Substitutions in a minibinder against nucleoside 2-deoxyribosyltransferase

The target was nucleoside 2-deoxyribosyltransferase from Candidatus Nanohaloarchaea.

Target sequence: MKIYVGHSTDFNFEQELYQPLMHSRISDKHELILPHRSDFANSKGIIRECDLMLAEVSYPSTGLGIELGWAEEFKKDVICIHREGEKSSSAIQVVTGDVKIYRNEDEMIDVVADAV

Starting binder sequence: MKKELAKAIVDYAIENYKETIFYSDDAFEIEKAVDEIFEKYKDLLEYDVDYVMENFVIYGLVGERRSKTEEELKERYIEALAEV

Co-folded model of the target and the binder:
Amino acid sequence: MKIYVGHSTDFNFEQELYQPLMHSRISDKHELILPHRSDFANSKGIIRECDLMLAEVSYPSTGLGIELGWAEEFKKDVICIHREGEKSSSAIQVVTGDVKIYRNEDEMIDVVADAV
Amino acid sequence: MKKELAKAIVDYAIENYKETIFYSDDAFEIEKAVDEIFEKYKDLLEYDVDYVMENFVIYGLVGERRSKTEEELKERYIEALAEV
Repeated sequence: MKIYVGHSTDFNFEQELYQPLMHSRISDKHELILPHRSDFANSKGIIRECDLMLAEVSYPSTGLGIELGWAEEFKKDVICIHREGEKSSSAIQVVTGDVKIYRNEDEMIDVVADAV
Repeated sequence: MKKELAKAIVDYAIENYKETIFYSDDAFEIEKAVDEIFEKYKDLLEYDVDYVMENFVIYGLVGERRSKTEEELKERYIEALAEV
């Protein structure tokens, strides 16, 4: 599958999100679209063409809200993940009622791998 | 918020960020513009600025724009803010 990875920039997403995903069994089986590692000027078009969106929703983000709104408009499957103890973006209530909780990198990979 | 304030915010957005708020499909470009618009108006808001911005984006900016005129979009954006 082609998976768009949406997230806030208000955390160390390179180390806490991208690196774990890229070195996991998820990246062995799926194509990960990592928006802050590619030159992309057409986020809406990229989301329209993906198979699903993985959304890290632990931190409020207007940009993530935009991306989630487009995924909803295009009827894309969305998997939301949330680090235990962080404050969620209110925008996630528009696109999904369920959020998968994780406590560490290994749990994050397990939760995502089980959902895809 | 009051419709007068909502209109003032949208008029400012159109005057300064027209191409972005009417035509952009780039989430980062939109986010930056929204952040700059609401930095100007944050002290006039009755609610947390992040909440207002998220609602403006979700109910105003995201959605079908290509079949709408600029005046129709302006009215939609004003209504989205006024309902906050």

Every structure and binding outcome described here was computed, not measured.

1. D25W, in a binder loop, left predicted affinity essentially unchanged. Neither the starting design nor this mutant could be placed reliably on the target, so trading a small acid for a large aromatic ring gave no contacts to interpret. The starting design was kept.

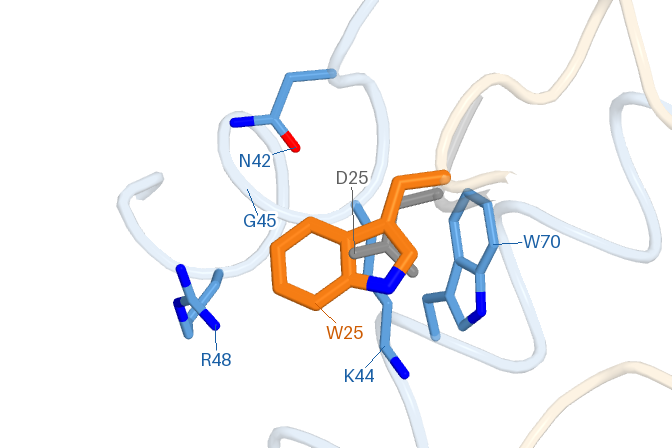
D25W, with the old side chain in gray, the new one in orange, and target Asn42, Lys44, Gly45, Arg48 and Trp70 in blue. In every panel, a dashed line is a polar contact in that particular model; a bond that most other predictions lack is treated as absent in the text.

2. E31R, D35S and E54D together made a poorer predicted binder than the start. They reversed one charge and removed another in the binder's second helix, and shortened an acid in its third. The binding mode remained uncertain, leaving the decline unexplained, and all three were dropped.

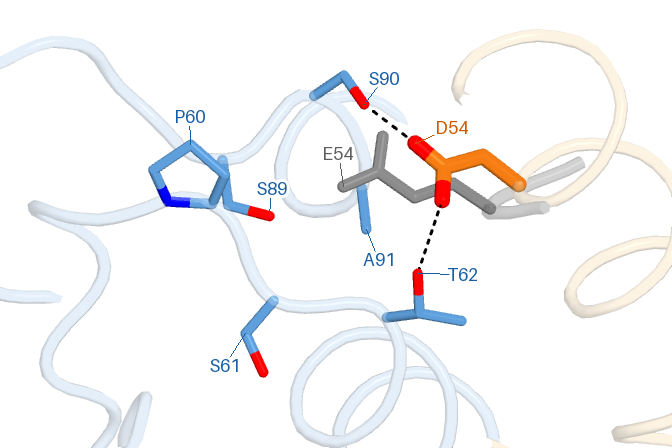
E54D, with target Pro60, Ser61, Thr62 and Ser89 to Ala91.

3. D26V with E54G was predicted to bind worse than the start and was discarded. Both substitutions removed a negative charge, and glycine tends to weaken a helix, but without a trustworthy model of the complex the cause stayed open.

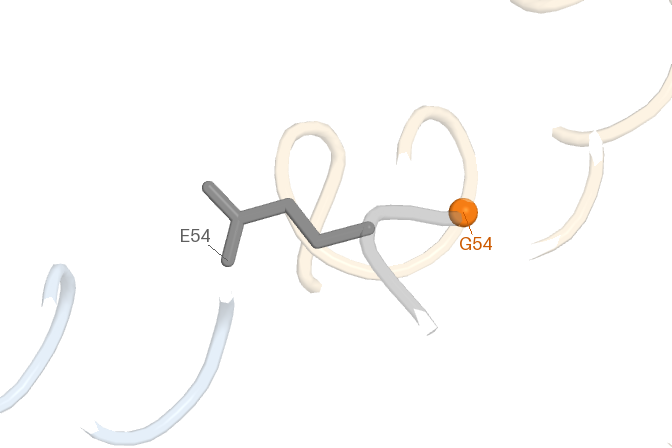
E54G in superimposed binders, with no target residue near enough to draw.

4. D43G with V49P was expected to enhance affinity, and this mutant became the best design so far. The binder now took up a defined position on the target, although neither new residue made a lasting contact with it. Glycine often suits the end of a helix and proline the beginning, so the pair may have shaped the connection between the second and third helices. Their separate contributions were unknown.

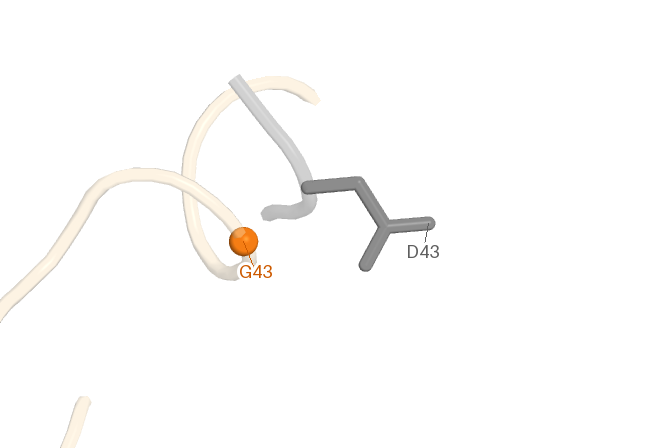
D43G, with no target residue in drawing range.

5. F38I decreased predicted affinity and was not retained. Binder Phe38, in the second helix, had no persistent contact with the target, yet with isoleucine the binder's placement became uncertain again. The larger aromatic side chain may have supported the binder's own fold.

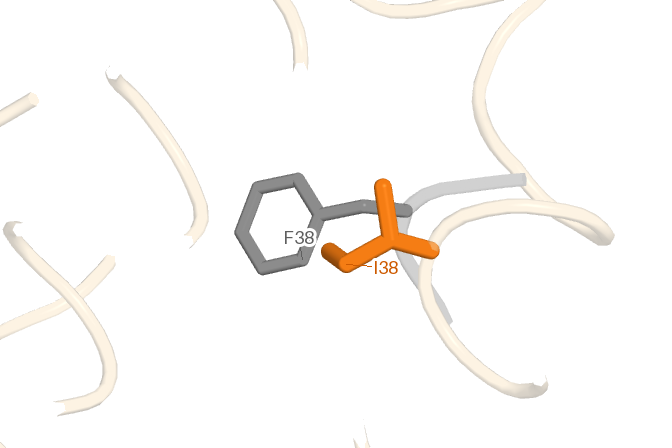
F38I, with no target residue close enough to show.

6. D48S and T69S were together predicted to destabilize the complex. Neither of the original loop residues had steadily engaged the target, but the mutant lacked a reliable binding mode and was set aside. Aspartate and threonine often cap helices, so altered capping was conceivable, though serine can also fill that role.

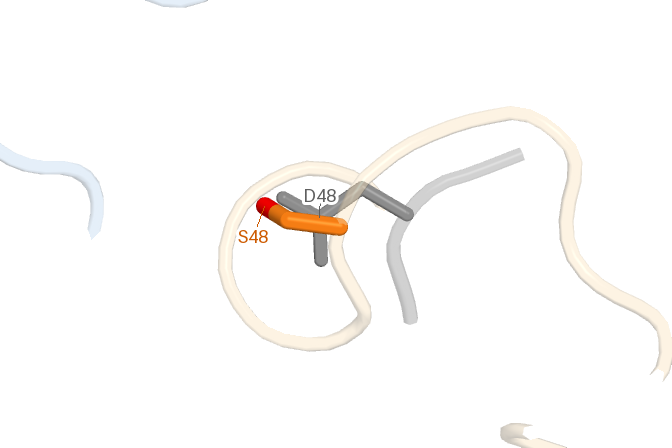
D48S, with no target residue near enough to draw.

7. E64F increased predicted affinity greatly and joined D43G and V49P in the best design so far. Binder Glu64, in the third helix, had only grazed target Glu73, and the phenylalanine made no consistent target contact, so the benefit appeared indirect. Elsewhere, binder Glu31 gained packing against target Gly63, and binder Asn55 a hydrogen bond to target Ser89. Binder Arg66 left the like-charged target Lys44. On the other hand, binder Val62 lost contact with target Ile66 and Gly69, and binder Asp50 approached another acid, target Asp10. The substitution may have let the binder settle into a better overall fit.

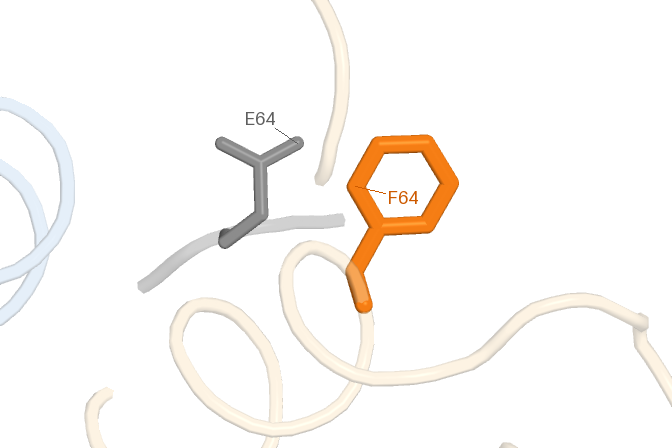
E64F in superimposed binders, with no target residue in drawing range.

8. D25M, I30Y and V57T gave a much poorer predicted binder, which was rejected. Binder Asp25 had packed against target Lys44 and formed a salt bridge with it, and methionine did neither. Binder Ile30 had touched target Ile66 and Trp70, whereas tyrosine kept only Ile66. Binder Thr57 retained valine's contacts with target Gly65 and Ile66 but brought a hydroxyl to a largely nonpolar patch. Any of these changes could have contributed.

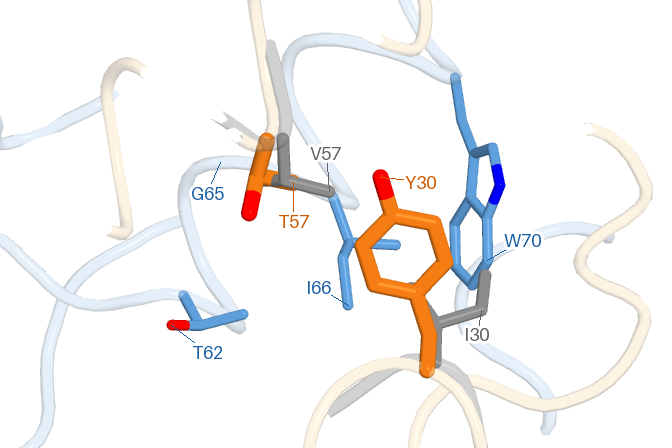
V57T and I30Y, with target Thr62, Gly65, Ile66 and Trp70.

9. E31N, V57L and I58F were expected to reduce affinity sharply and were not carried forward. Binder Glu31 had rested on target Thr62 and Gly63, binder Val57 on target Gly65 and Ile66, and binder Ile58 on target Gly65 and Ala91. The mutant could no longer be positioned with confidence. Glycine and alanine allow a partner helix to come very close, so the bulkier leucine and phenylalanine may have prevented that approach, although E31N could also have mattered.

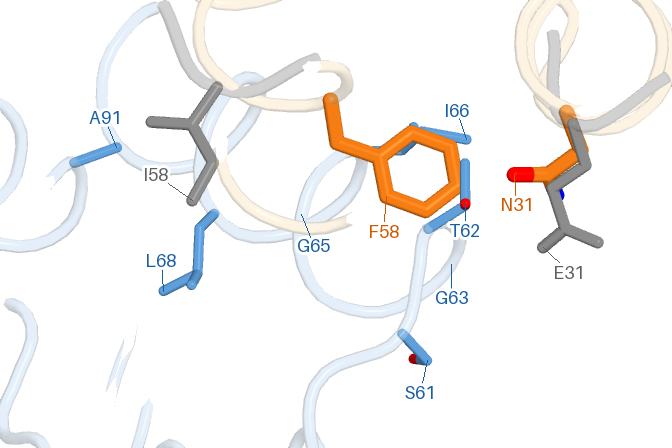
I58F and E31N overlaid on the earlier complex, with target residues including Thr62, Gly63, Gly65 and Ala91.

10. T20I, Y77W and E79D were predicted to stabilize the complex, and all three entered the best design so far. Position 20 lay in the binder's first helix and the others in its fourth. None had a sustained target contact before or after, so the contacts did not explain the gain. Better packing within the binder was one possibility.

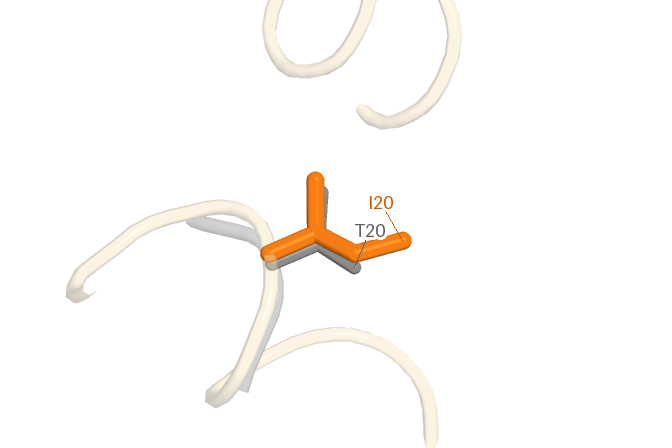
T20I, with no target residue close enough to show.

11. I30V made little difference to predicted affinity, and isoleucine was kept. The shorter valine still met target Ile66 but no longer reached Trp70, and binder Glu31 lost its packing against target Gly63. Those contacts seemed dispensable here, suggesting that losing Trp70 was not enough to explain the eighth mutant.

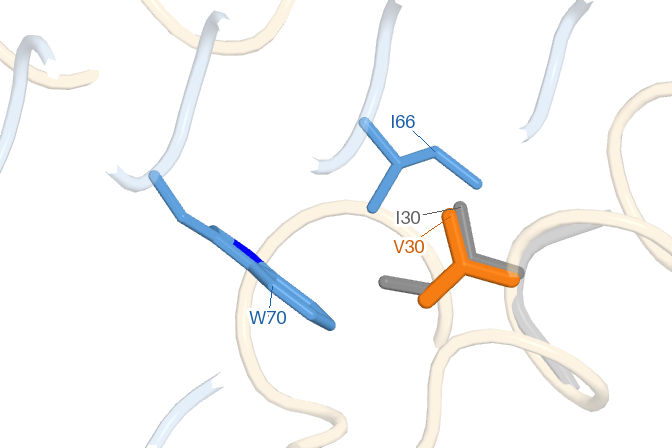
I30V, with target Ile66 and Trp70.

12. R66H was predicted to bind about as well as the best design so far. Binder Arg66, in the third helix, had formed a salt bridge with target Glu72 and a hydrogen bond to the backbone of target Val94. Histidine replaced these with a hydrogen bond to Glu72, which apparently sufficed. Arginine stayed.

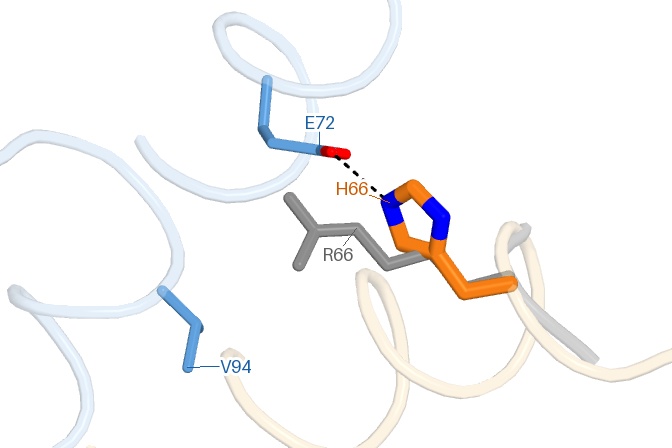
R66H, with target Glu72 and Val94.

13. With D25G and E54K, predicted affinity decreased steeply, and the pair was discarded. Binder Glu54 had packed against target Pro60 and Ser61 while hydrogen bonding to the Ser61 backbone and to target Ser89. Lysine could not accept hydrogen bonds as a carboxylate does, and Gly25 could not preserve the salt bridge to target Lys44. Either loss was a plausible cause, but the mutant had no dependable placement from which to judge.

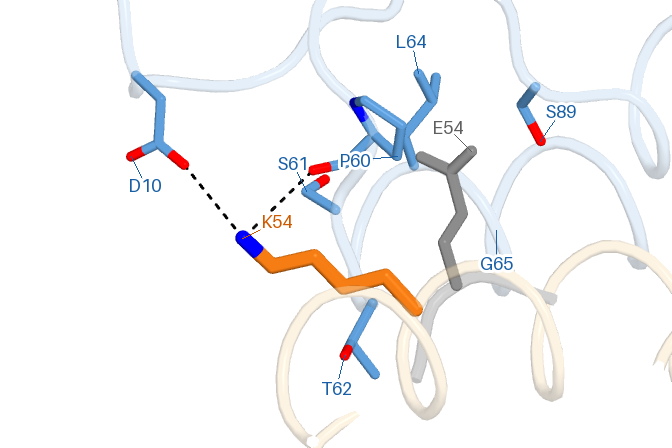
E54K, with target residues including Asp10, Pro60, Ser61 and Ser89.

14. E54D with R66K was predicted to bind far worse, despite conserving both charges, and was dropped. Binder Asp54 kept its contact with target Pro60 and its bond to the Ser61 backbone, but lost the Ser61 packing and the Ser89 bond. Binder Lys66 still bonded to the backbone of target Val94, but lay against Glu72 without a salt bridge. Binder Glu31 also lost its packing on target Thr62 and Gly63, and new contacts from binder Asn55, Val57 and Val62 evidently did not compensate. Since histidine had been tolerated at position 66, the shorter reach of Asp54 was the likelier cause, though it was never tested alone.

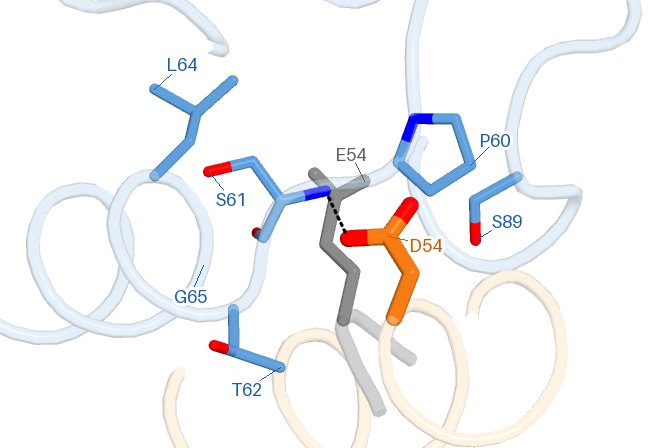
E54D, with target residues including Pro60, Ser61, Thr62 and Ser89.

15. A13F with L61I was expected to reduce affinity, and neither was kept. Binder Leu61, in the third helix, had packed against target Ile66 and Gly69, and isoleucine added Trp70. Target Ser90 lost its hydrogen bond to binder Tyr51 and gained one to binder Asn55. Position 13, in the binder's first helix, made no stable target contact with either side chain. Touching more of the target therefore did not guarantee a better prediction.

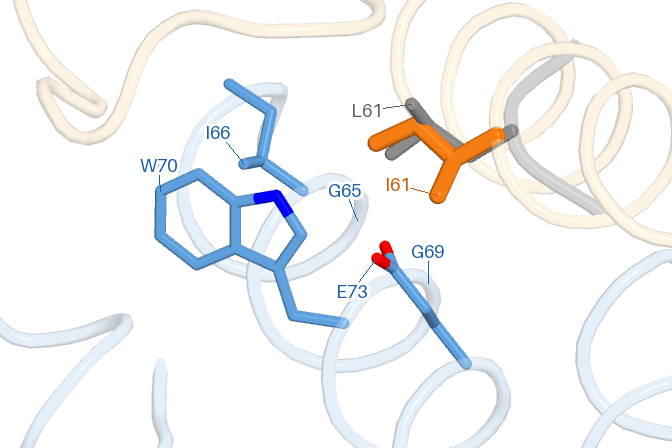
L61I, with target Gly65, Ile66, Gly69, Trp70 and Glu73.

16. A13F with L61M was a poorer predicted binder than the best design so far and was also rejected. Methionine likewise added target Trp70 to Ile66 and Gly69, and target Ser90 changed partners in the same way. The shared A13F may have crowded the binder's fold, but a preference for leucine at position 61 fitted both results equally well.

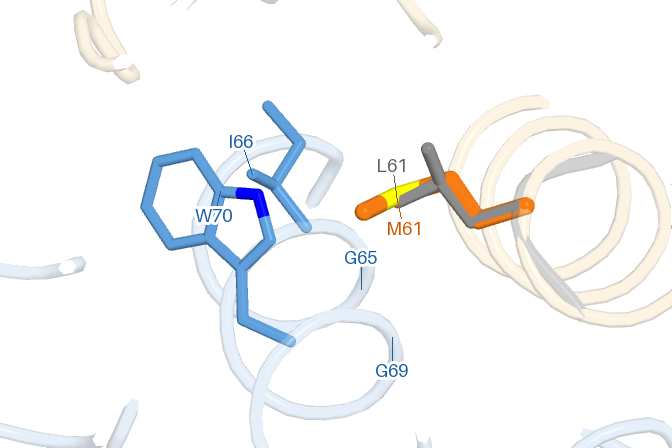
L61M, with target Gly65, Ile66, Gly69 and Trp70.

The best design overall carried T20I, D43G, V49P, E64F, Y77W and E79D. It was predicted to bind far better than the start, with a confidently modelled interface.

Final binder sequence: MKKELAKAIVDYAIENYKEIIFYSDDAFEIEKAVDEIFEKYKGLLEYDPDYVMENFVIYGLVGFRRSKTEEELKERWIDALAEV

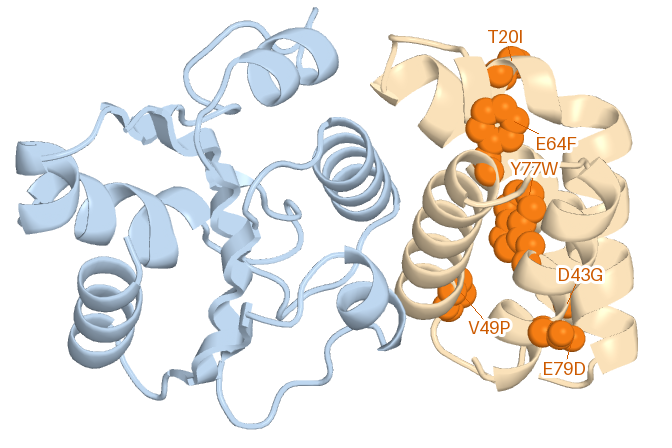
The final complex, with the target in pale blue, the binder in pale orange and the side chains that differ from the start as orange spheres.

The predictions favored a binder whose third helix lay closely against the target helix bearing Gly65, Ile66 and Gly69. Aliphatic binder residues Val57, Ile58 and Leu61 covered that surface, supported by Ile30 and Glu31 from the second helix, with valine tolerated at position 30. At one end, binder Tyr51, Glu54 and Asn55 hydrogen bonded to the target around Ser61 and Ser89 to Ala91, and position 54 appeared to need glutamate's length as well as its charge. At the other, binder Tyr59 and Val62 packed against target Val94, while binder Arg65 and Arg66 paired with target Glu72, though histidine also served at position 66. An acid at binder position 25 complemented target Lys44.

The predictions disfavored replacing binder Phe38 with isoleucine. They also disfavored combinations that removed Asp25, altered Glu54, added bulk or polarity around positions 57 and 58, or paired A13F with a change at Leu61. Every predicted gain came from new side chains without lasting target contacts, which argued for preserving the binding face while adjusting the scaffold that presented it.